The target is an HxlR-family transcriptional regulator from Bacteroidota. Its site is a largely helical surface of aliphatic and aromatic side chains, bordered by charged residues.

Target sequence: MIIEGEHKAYKIDENIYHCGTSVTMSFIGGKWKCVVLWYLRNGSLRFSELKRLSPYITEKMLSIQLKALQADGLIDRKSYGEKAPFRVQYTLTPFGESLIPVIEVITKWGTTLANKKGEIVDVQ

Starting minibinder, 68 residues: GLSPREEFKRKAKPIFDKAERDFKAMIKAHKAGDEKKTARLAKKLFKDLEKSLDKLTKEYDEALAKAQ

The binder presents two helices to the target's hydrophobic residues, which include Phe27, Phe95, Leu99, Val102, Val105 and Trp109. All structures and effects on binding are computed rather than measured, and they may be mistaken. Each round makes one mutation in the incumbent, the best design so far.

In round 1, K9E scores about level with the starting design, which remains the incumbent. Lysine and glutamate at this helix 1 position both rest against target Phe27, suggesting that the contact uses their methylene groups and depends little on charge.

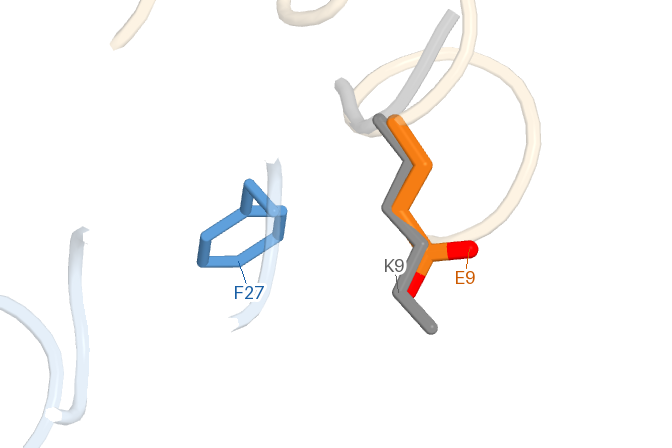
K9E beside target Phe27, with the old side chain gray, the new one orange and target residues blue. Throughout, dashed lines are the polar contacts of just the one model drawn; some don't hold up in repeat predictions, and the text doesn't count them.

Round 2 tests E20M, and predicted affinity is essentially unchanged, so the incumbent stays. Binder Glu20, in helix 1, forms a salt bridge with target Lys31, whereas methionine finds no stable partner. Either the bridge contributes little, or a new contact between binder Leu64 and target Lys117 offsets its loss.

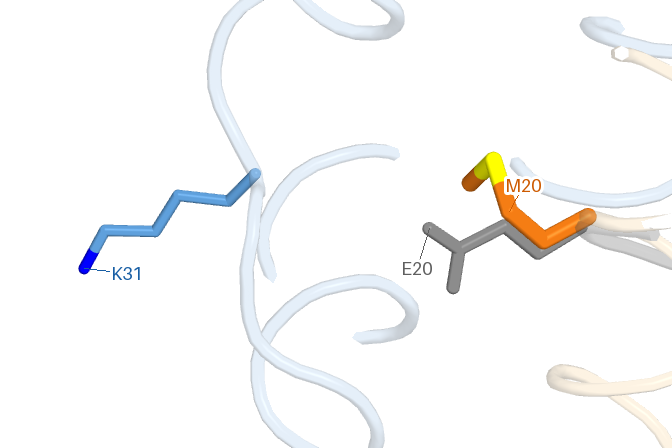
E20M and target Lys31.

H30W, in round 3, is predicted to impair binding. Binder His30 lies against target Phe95 from helix 1, but the tryptophan variant cannot be placed reliably on the target. The indole may be too large, although there are no dependable contacts to confirm this.

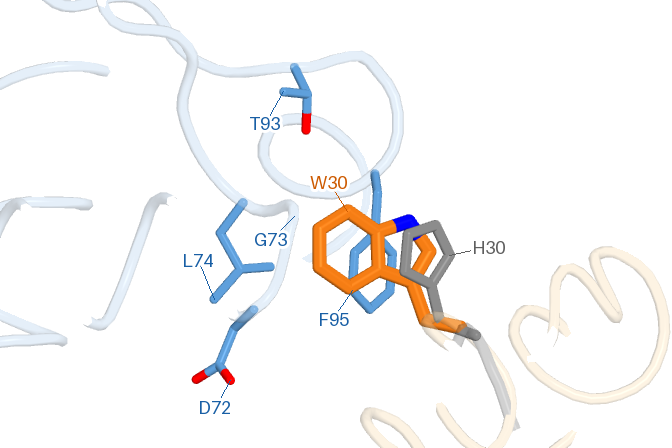
H30W overlaid on the earlier design's pose, near target Asp72, Leu74 and Phe95.

In round 4, E50F scores below the incumbent. Binder Glu50, in helix 2, touches target Val105, a plausible partner for a hydrophobic ring. With phenylalanine, however, the binding mode becomes uncertain, leaving the cause unresolved.

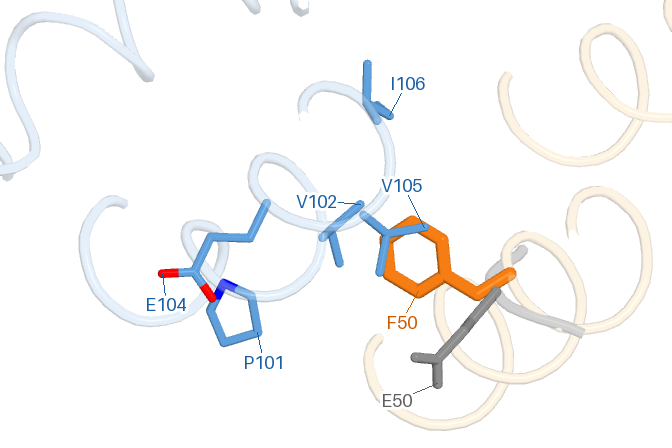
E50F overlaid on the earlier design's pose, near target Pro101, Glu104 and Val105.

Round 5 introduces R5D, and the predicted effect is positive. In helix 1, binder Arg5 pairs with target Asp13, while aspartate instead forms a salt bridge with target Lys117. That lysine also gains a hydrogen bond from binder Tyr60, so the benefit may come from engaging it with both helices. R5D is carried forward.

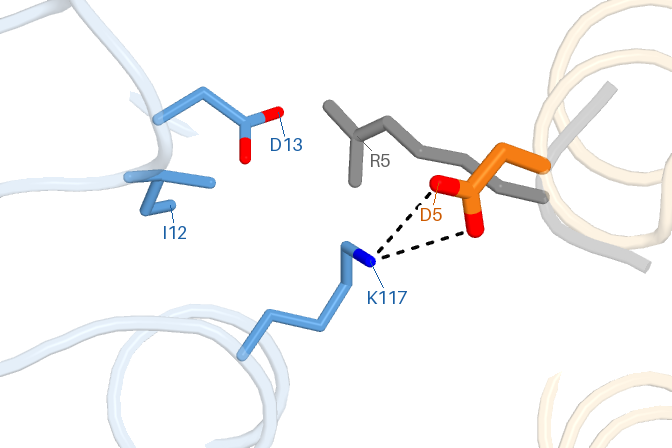
R5D with target Ile12, Asp13 and Lys117.

With H30E in round 6, predicted affinity is far lower. The binder's histidine contacts target Phe95, whereas the glutamate variant has no trustworthy placement. A carboxylate is probably a poor substitute for a ring here, and nearby target Asp72 might repel it.

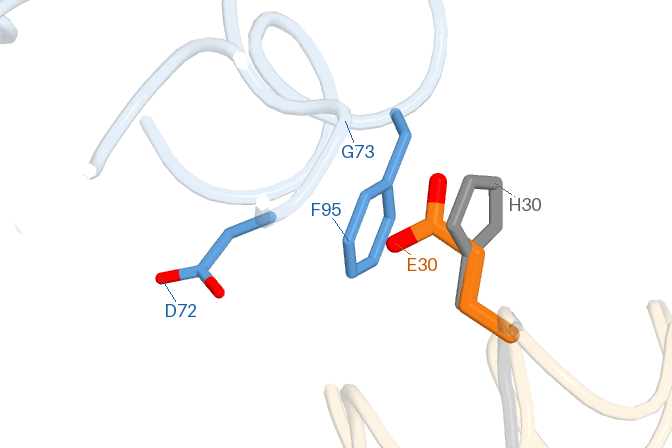
H30E superimposed on the earlier design's pose, with target Asp72, Gly73 and Phe95.

The round 7 variant, L53W, is predicted to bind far worse. Binder Leu53, in helix 2, sits against target Trp109. A second indole may crowd this part of the interface, but the variant's orientation is too uncertain to show it.

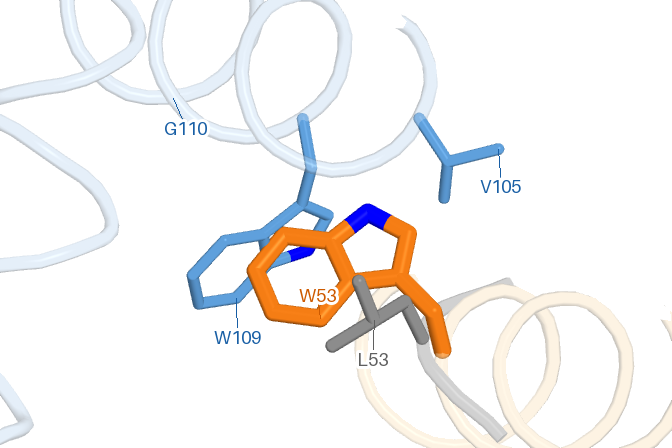
L53W superimposed on the earlier design's pose, with target Val105, Trp109 and Gly110.

Round 8 tries L53V, which scores below the incumbent. Valine retains the contact with target Trp109 and adds target Val105. Elsewhere, binder Lys31 settles against target Asp72, and binder Tyr60 loses its hydrogen bond to target Lys117. Since both a larger and a smaller residue fare worse, leucine's size and shape appear well matched to this position.

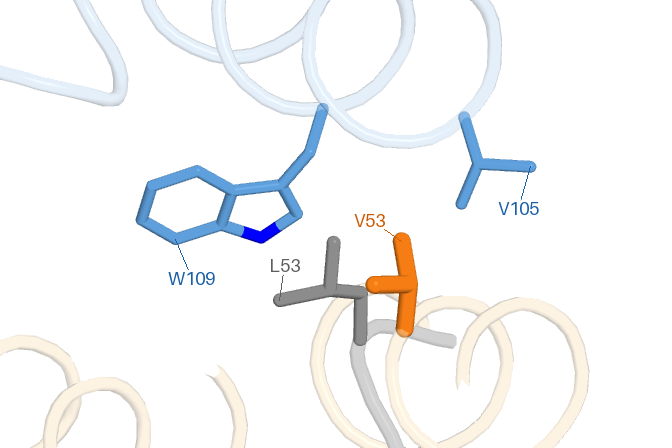
L53V with target Val105 and Trp109.

For D61L, in round 9, the predicted effect is negative. Binder Asp61, late in helix 2, forms a salt bridge with target Lys116. Leucine still touches that lysine but cannot complement its charge, and binder Leu56 loses contact with target Trp109. Either loss could contribute.

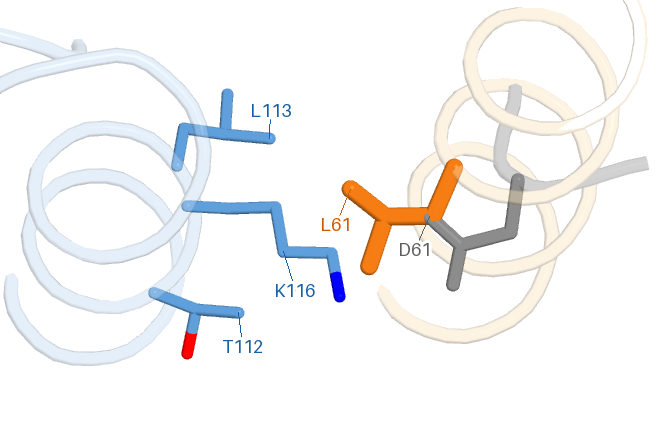
D61L with target Thr112, Leu113 and Lys116.

In round 10, D61W is also predicted to impair binding. Tryptophan spreads across target Leu113, Lys116 and Lys117 in place of the salt bridge. The two replacements together suggest that charge pairing is worth more here than added nonpolar contact.

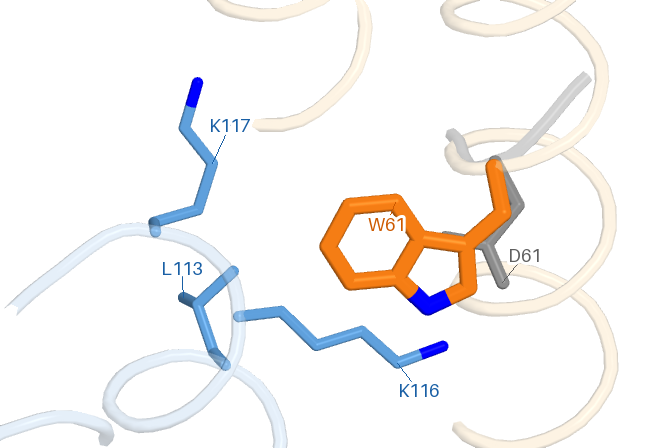
D61W with target Leu113, Lys116 and Lys117.

H30F follows in round 11, and predicted affinity is lower. Phenylalanine could in principle preserve the histidine's contact with target Phe95, yet no reliable complex emerges. An aromatic ring alone seems insufficient at this position.

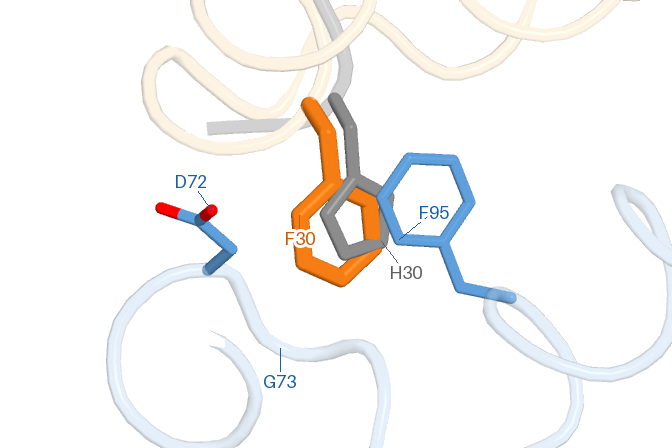
H30F near target Asp72, Gly73 and Phe95.

Round 12 tests F46K, which is predicted to improve binding. Binder Phe46, in helix 2, contacts target Pro101, Val102 and Val105. Lysine keeps Pro101 and Val105, while binder Lys31 gains packing against target Asp72. These contacts do not clearly explain the gain, though lysine may supply enough nonpolar surface while leaving its charge in solvent. F46K joins R5D in the incumbent.

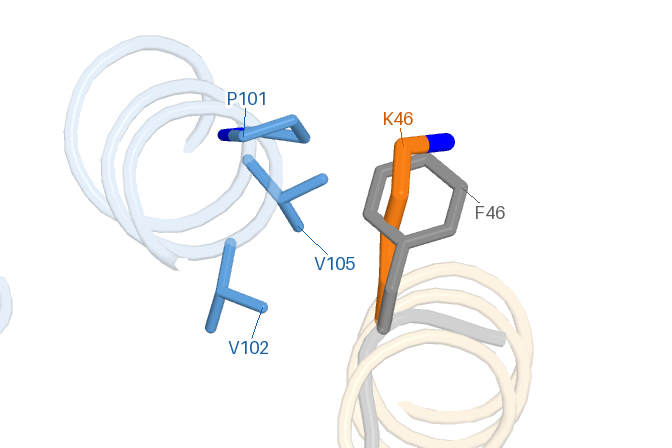
F46K with target Pro101, Val102 and Val105.

In round 13, H30Y scores on a par with the incumbent and is not retained. Tyrosine preserves the contact with target Phe95, and the salt bridge from binder Glu20 to target Lys31, seen in the starting design, reappears. Histidine and tyrosine each combine a single ring with a polar group, which may distinguish them from phenylalanine, glutamate and the bulkier tryptophan.

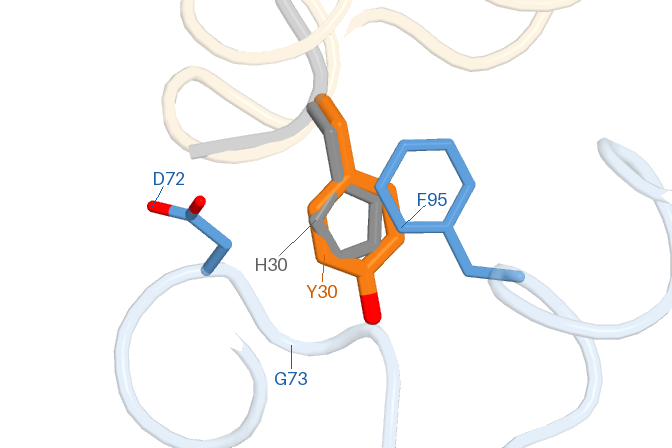
H30Y near target Asp72, Gly73 and Phe95.

The L49F variant of round 14 is predicted to bind worse. Both residues reach from helix 2 to target Val105 and Ile106, so the contact partners do not account for the difference. A flat, rigid ring may fit these branched side chains less well than leucine does.

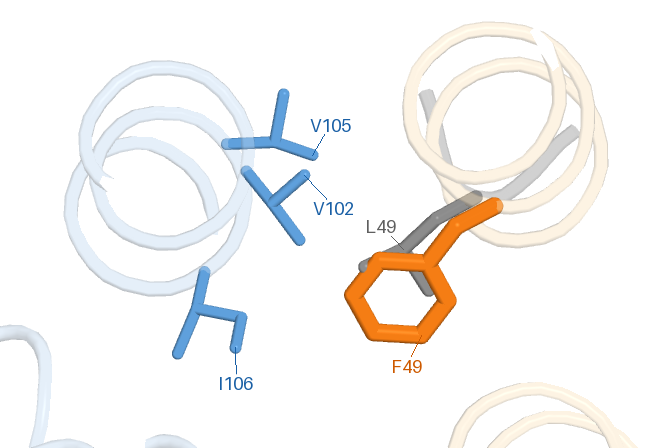
L49F with target Val102, Val105 and Ile106.

Round 15 introduces Y60F, and the predicted effect is neutral, so Tyr60 stays in binder helix 2. Phenylalanine gives up the hydrogen bond to target Lys117 but still lies against it and also meets target Leu113. Meanwhile, binder Asp5 comes near the like-charged target Asp13, and binder Lys31 loses its packing against target Asp72. The hydroxyl appears dispensable.

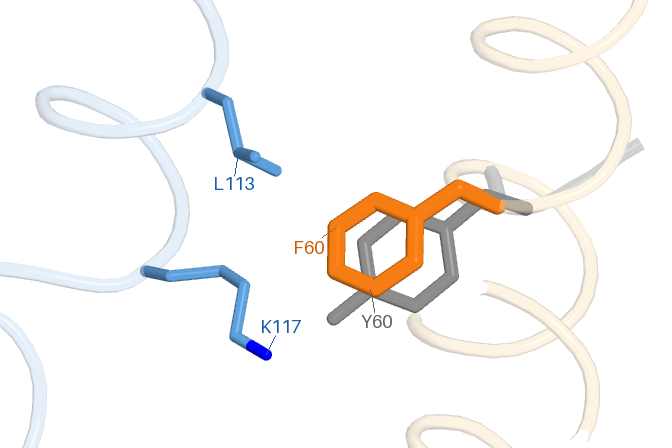
Y60F with target Leu113 and Lys117.

F8L, in round 16, scores above the incumbent and is carried forward. Binder Phe8, in helix 1, touches target Phe27, Trp109 and Leu113, and leucine keeps all but Trp109. Binder Tyr60 gains contact with target Leu113 and loses its hydrogen bond to target Lys117, while the salt bridge from binder Lys31 to target Asp72 disappears. The smaller side chain may allow a better fit around target Leu113 that outweighs these losses.

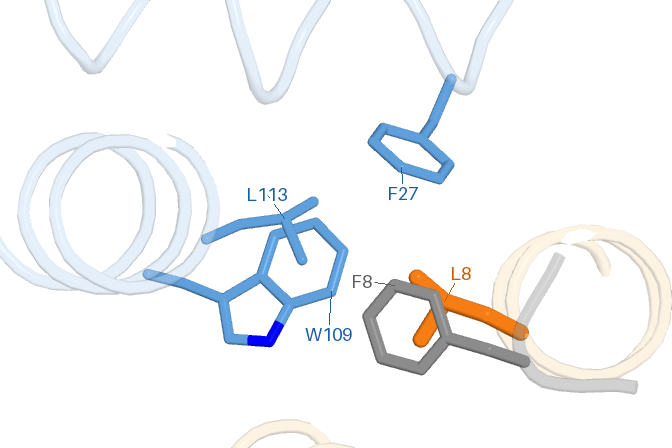
F8L with target Phe27, Trp109 and Leu113.

In round 17, E20D leaves predicted affinity about the same, and the incumbent stands. The shorter acid still pairs with target Lys31, and the binder's own Lys31 regains its salt bridge with target Asp72. As with E20M, the identity of binder residue 20 seems to matter little.

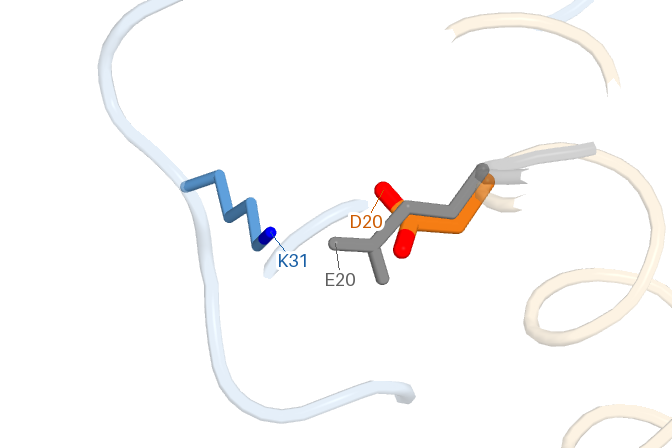
E20D and target Lys31.

The best design overall combines R5D, F46K and F8L. It is predicted to bind far better than the starting design, and its interface is modelled with confidence.

Final sequence: GLSPDEELKRKAKPIFDKAERDFKAMIKAHKAGDEKKTARLAKKLKKDLEKSLDKLTKEYDEALAKAQ

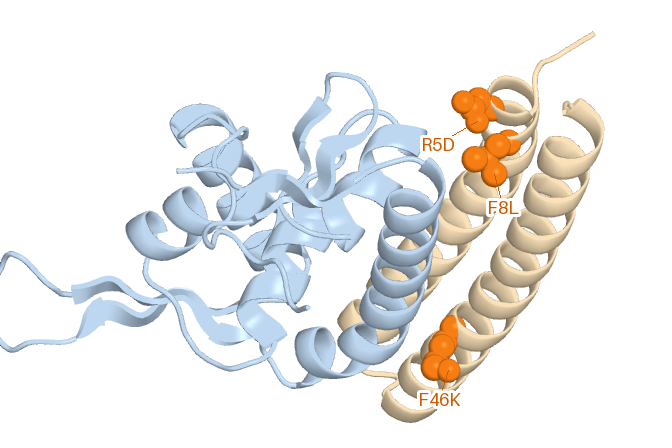
The final complex, with the target pale blue, the binder pale orange and the side chains from R5D, F8L and F46K as orange spheres.

Against this target, the predictions favor a hydrophobic core of well-fitted side chains. In binder helix 1, Phe16 meets target Thr24, Ile28 and Trp109, while binder Phe23, Met26 and Ile27 cover the region around target Phe95 and Leu99, although none of these positions is varied. In helix 2, leucine is preferred at position 49, against target Val105 and Ile106, and at position 53, against target Trp109. Leucine also outperforms phenylalanine at binder position 8, as does lysine at position 46.

Around this core, the predictions favor aspartates at binder positions 5 and 61, facing target Lys117 and Lys116, and histidine or tyrosine at position 30, beside target Phe95. Binder positions 9, 20 and 60 tolerate the replacements tried. The changes to avoid are phenylalanine at 49 or 50, tryptophan or valine at 53, hydrophobic residues at 61, and glutamate, phenylalanine or tryptophan at 30. Across these variants, shape and charge pairing appear to be better guides to predicted affinity than added hydrophobic bulk.